The target is KLLA0F27390p from Kluyveromyces: MSLNLAEMVPNAIGMIAFDDAGQIIEAVGIGKERKEDVLQLQQVELDQDGFGILEHDNVQVLIYKREDKTLAVYTHSSKSDE

The starting antibody Fv, numbered sequentially along each chain, is: VH: QVQLQESGAEVMKPGASVKISCKATGYRFTSGSIEWVKQRPGHGLEWIGEISPYDGMIYYNEKFKGKATFTADTSSNTAYMQLSSLTSEDSAVYYCARYDEYGGYWGQGTTLTVSS VL: DIELTQSPATLSVTPGDSVSLSCRASQSVSNFFHWYQQKSHESPRLLIKYISTLVSGIPSRFSGSGSGTDFTLSINSVETEDFGMYFCQQVLSYPETFGGGTKLEIK

All structures and binding effects described here come from a prediction model, not from experiments.

The first candidate, VH G32M+S33Y+E101R, is a far poorer predicted binder than the starting design and has no reliable docked structure. In the parent, VH E101 packs against target I30 and forms a salt bridge with R34, which an arginine would be expected to repel. The other changes add bulk near target K32 and E33, so crowding may also contribute.

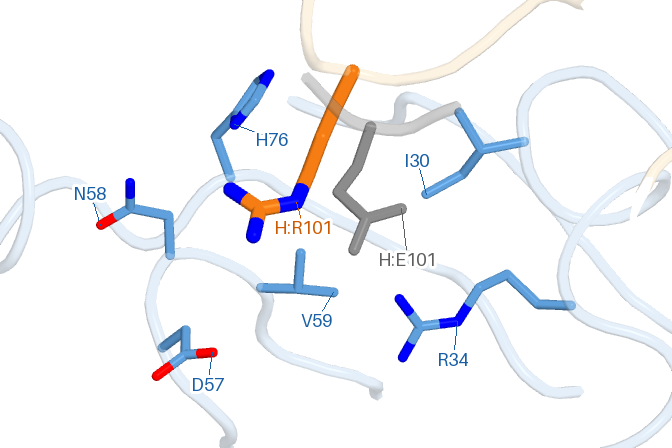
VH E101R overlaid on the parent's pose near target I30 and R34, with the old side chain gray, the new one orange and target residues blue. In every panel, a dashed line is a polar contact in that particular model; the discussion ignores those that don't recur across predictions.

With VH S52K+Y99N and VL L92F, predicted affinity falls sharply, and the model cannot place the antibody with confidence. VH S52 hydrogen-bonds to target K35, so a lysine there would set one positive charge against another. The other two original residues make only glancing contact.

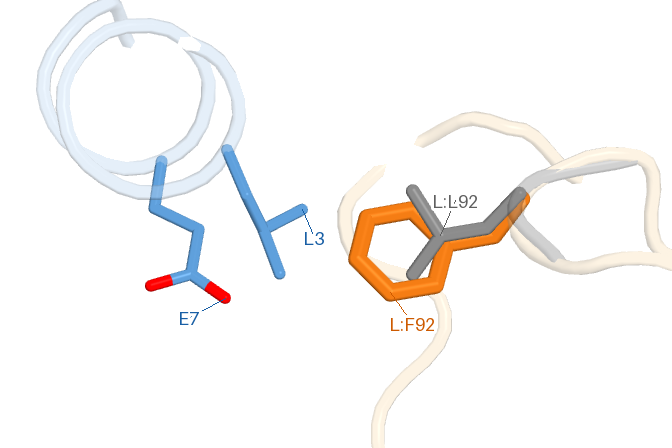
VL L92F overlaid on the parent's pose near target L3 and E7.

VH S33D+Y99R with VL Y50H is a better predicted binder and becomes the parent. VH 33 trades a backbone hydrogen bond with target E33 for a salt bridge to K35, a plausible source of the gain. VH R99 only grazes target E33, as the tyrosine did. VL H50 still packs against target I13 but loses the hydrogen bond to its backbone.

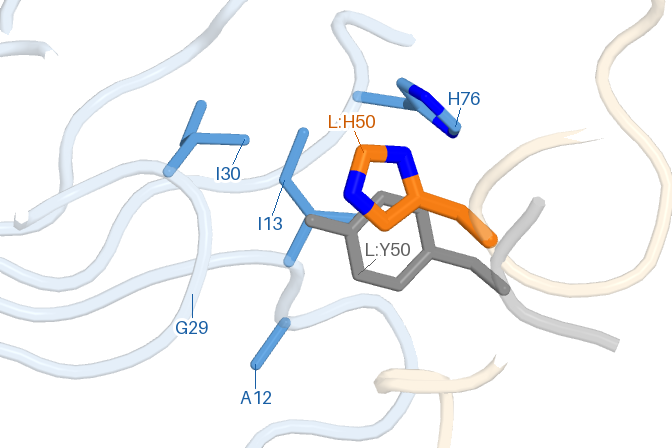
VL Y50H beside target A12, I13 and I30.

Next comes VH R28Q with VL V91A+Y94F, which is far inferior by the score. The salt bridge from VH 28 to target E36 becomes a neutral hydrogen bond. VL F94 still packs against target K32 but lacks the hydroxyl that bonded to it, while VL 91 stays peripheral. Weaker polar contacts with these charged residues may explain the drop.

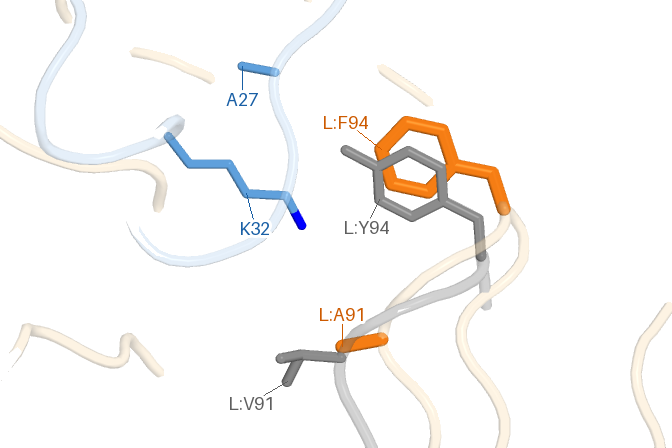
VL Y94F+V91A with target A27 and K32.

Predicted affinity drops steeply for VH G32F+Y54H+D55P, which yields no trustworthy pose. In the parent, VH Y54 lies against target I24, K35 and E36, and VH D55 pairs with K35. The changes shrink that ring, remove the charge and constrain CDR-H2 with proline, while phenylalanine may not fit where glycine was.

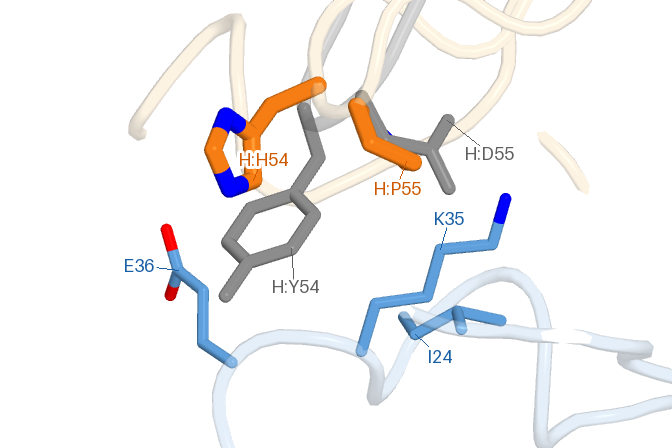
VH Y54H+D55P overlaid on the parent's pose near target I24, K35 and E36.

VH D55T with VL N31D also gives a much poorer predicted binder, with its placement unresolved. Threonine cannot keep the salt bridge to target K35. VL N31 packs against target N11 and hydrogen-bonds to the A12 backbone, and aspartate lacks its amide donor. Either loss could matter.

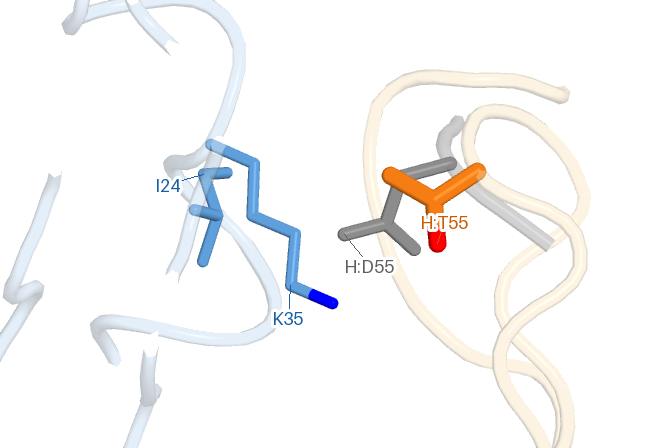
VH D55T overlaid on the parent's pose near target I24 and K35.

The score puts VH T30S+S52A+R99E far below the parent, and the docking is uncertain. Serine might preserve the hydrogen bond from VH 30 to target E36, but alanine cannot keep the one from VH 52 to K35. Glutamate at VH 99 would also bring negative charge near target E33.

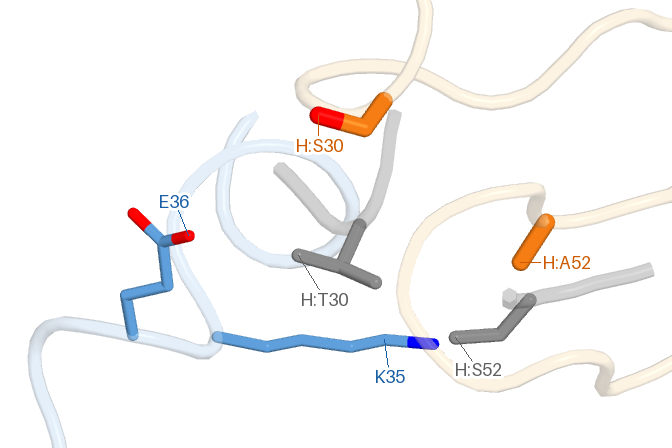
VH T30S+S52A with target K35 and E36.

For VH S31T+Y54Q and VL N31F, predicted affinity falls a long way and no dependable complex emerges. VH S31 has only marginal contacts, but the other changes remove the ring covering target I24, K35 and E36 and the amide bonded to the A12 backbone. Those losses seem the likelier causes.

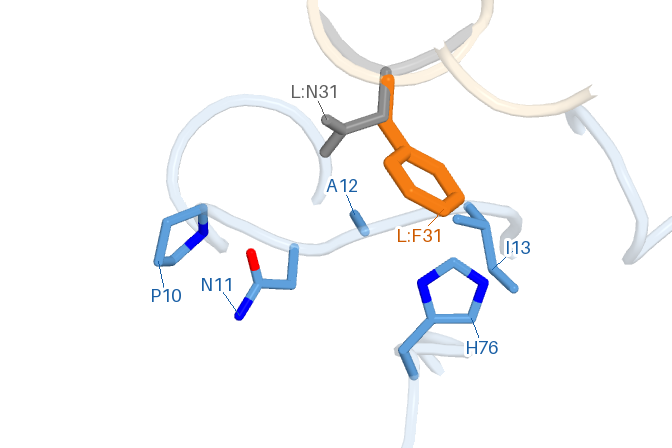
VL N31F overlaid on the parent's pose near target N11, A12 and I13.

Combining VH S31Q with VL S30F+Y94N raises predicted affinity, and all three changes carry forward. VH Q31 packs against target E36 and makes a backbone-to-backbone hydrogen bond with K35. VL 30, previously without a steady contact, now rests its ring on target A6. VL N94 gives up packing against target K32 but keeps the hydrogen bond, suggesting that the ring is dispensable there.

Nearby, VH D33 gains a backbone hydrogen bond with target K32, and VH S52 packs against K35. The additions apparently outweigh the costs: VH D55 loses its salt bridge, VL N31 loses its bond to target A12, and VH R99 sits close to the like-charged target K32.

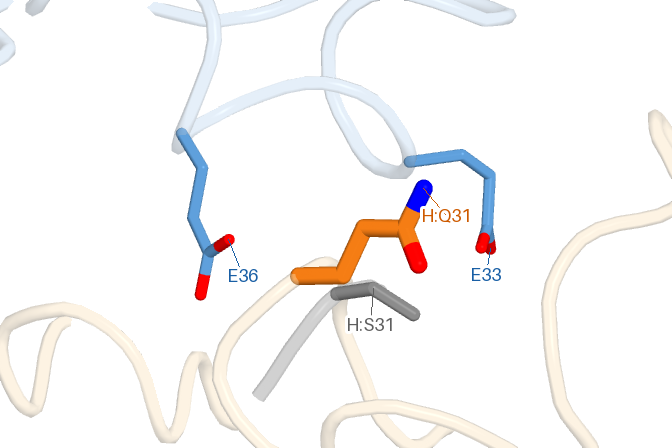
VH S31Q beside target E33 and E36.

VH D33E+D55Q is far inferior to this parent by the score. VH Q55 adds hydrogen bonds along target G22 to I24, and the glutamate at VH 33 keeps the salt bridge to K35. However, the backbone bonds from VH 33 to target K32 and from VH Q31 to K35 both disappear. The close fit of CDR-H1 may be worth more than the new contacts.

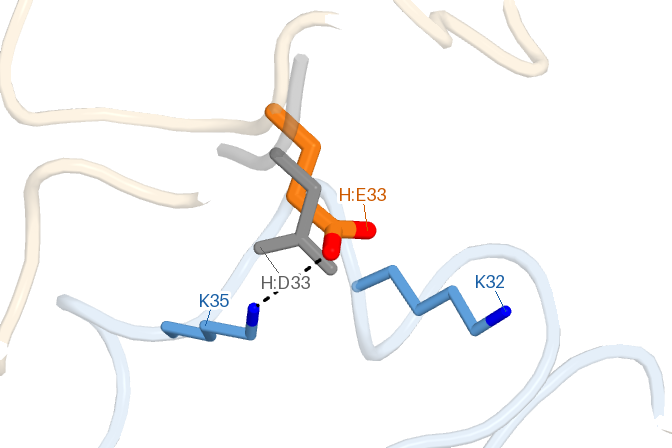
VH D33E with target K32 and K35.

A much poorer predicted binder results from VH T30P+Y54S with VL N31P, and its pose is unreliable. Proline's side chain can replace neither the hydrogen bond from VH T30 to target E36 nor the one VL N31 now makes to the P10 backbone. Serine also removes the broad packing surface at VH 54.

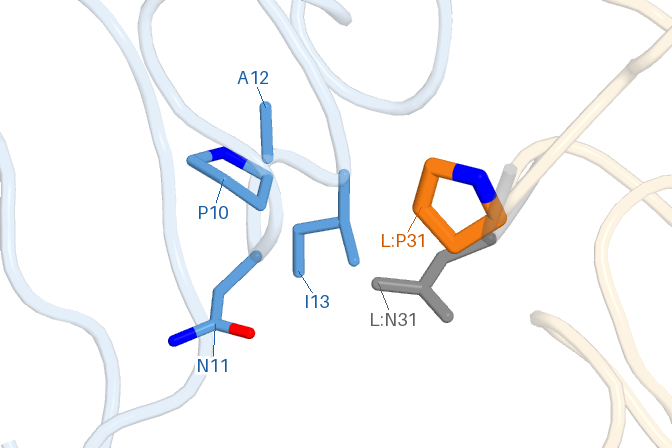
VL N31P overlaid on the parent's pose near target P10, N11 and A12.

Predicted affinity plunges with VH T30I+S52D and VL N94D, again without a convincing pose. Isoleucine lacks the hydroxyl that bonds to target E36. The aspartates replace neutral hydrogen-bond partners of target K35 and K32, which looks attractive, but each lysine already has an acidic partner. Extra charge may be unwelcome there, though the candidate does not isolate this.

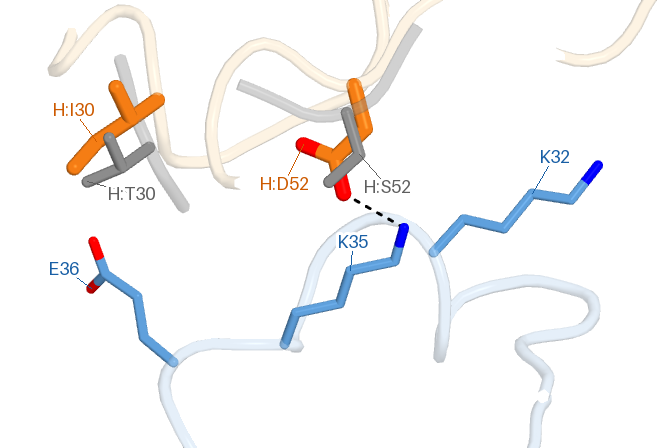
VH S52D+T30I with target K32, K35 and E36.

VH G104D with VL V55I is superior by the score and takes over as parent. Neither position contacts the target steadily, before or after. Elsewhere, VH R99 loses its unfavorable proximity to target K32, while VH E101 loses its salt bridge to R34. A shift in CDR-H3 is possible, but the contacts do not clearly explain the gain.

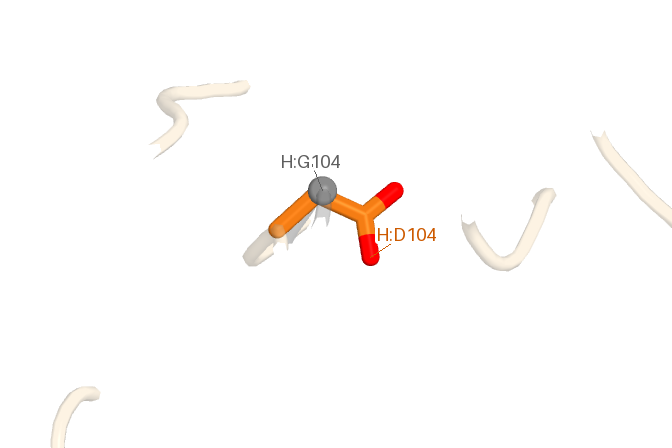
VH G104D, with no target residue close enough to be drawn.

The candidate VH D55N+R99S with VL F30Y is a far poorer predicted binder. VL Y30 adds a hydrogen bond to target E7, and VH 55 still only brushes I24. Serine removes the packing and salt bridge that VH R99 has by now formed with target E33, although VH R98 picks up a bridge to it. VH Q31 also loses its backbone bond to target K35 and its packing on R34, and VH R28 stops packing against E36, so a loosened CDR-H1 may be responsible.

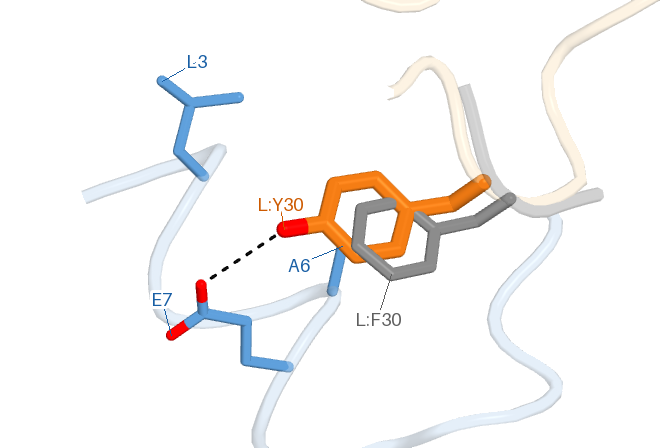
VL F30Y beside target A6 and E7.

With VH T30N+S52T+D55W, predicted affinity falls heavily and the binding mode is uncertain. VH 30 and 52 stay polar, but their new shapes may spoil the hydrogen bonds to target E36 and K35. Tryptophan adds considerable bulk near target I24.

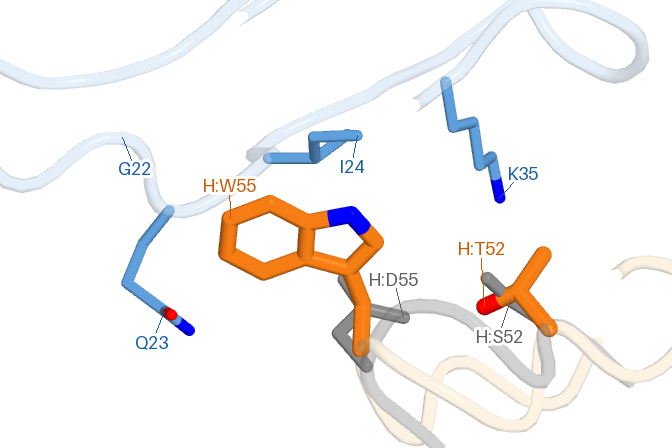
VH D55W+S52T overlaid on the parent's pose near target Q23, I24 and K35.

The best design overall carries VH S31Q+S33D+Y99R+G104D and VL S30F+Y50H+V55I+Y94N. It is a far better predicted binder than the start, with a confidently modelled interface: VH: QVQLQESGAEVMKPGASVKISCKATGYRFTQGDIEWVKQRPGHGLEWIGEISPYDGMIYYNEKFKGKATFTADTSSNTAYMQLSSLTSEDSAVYYCARRDEYGDYWGQGTTLTVSS VL: DIELTQSPATLSVTPGDSVSLSCRASQSVFNFFHWYQQKSHESPRLLIKHISTLISGIPSRFSGSGSGTDFTLSINSVETEDFGMYFCQQVLSNPETFGGGTKLEIK

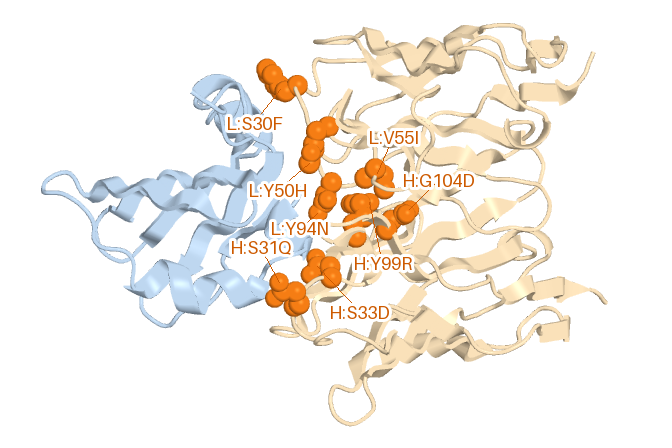
The final complex, with the target pale blue, the binder pale orange and side chains that differ from the start as orange spheres.

The predictions favor a binder that matches the charged stretch from target K32 to E36, though no change was tested alone. Target K32 takes acidic partners at VH E50 and VL E96, plus a neutral hydrogen bond from VL N94. Target K35 suits a short acid at VH D33 and a small hydroxyl at VH S52. The target's E33 and E36 pair with arginines at VH 99 and 28 respectively, with VH T30 also bonding to E36. VH Q31 and D33 hold this stretch backbone to backbone.

Around it, the model favors rings: VH Y54 against target I24, K35 and E36, VL F30 on A6, VL H50 on I13, and VL F32 across A12 to G14, V28 and G29. VL N31 supplies an amide for the target backbone at P10.

The predictions argue against like charges facing each other, bulk at VH G32, and replacing VH T30, S52, Y54 or VL N31. Every candidate altering VH D55 also fares worse, even after its salt bridge is gone. Above all, they disfavor gaining hydrogen bonds at the rim while losing the backbone contact between CDR-H1 and the target.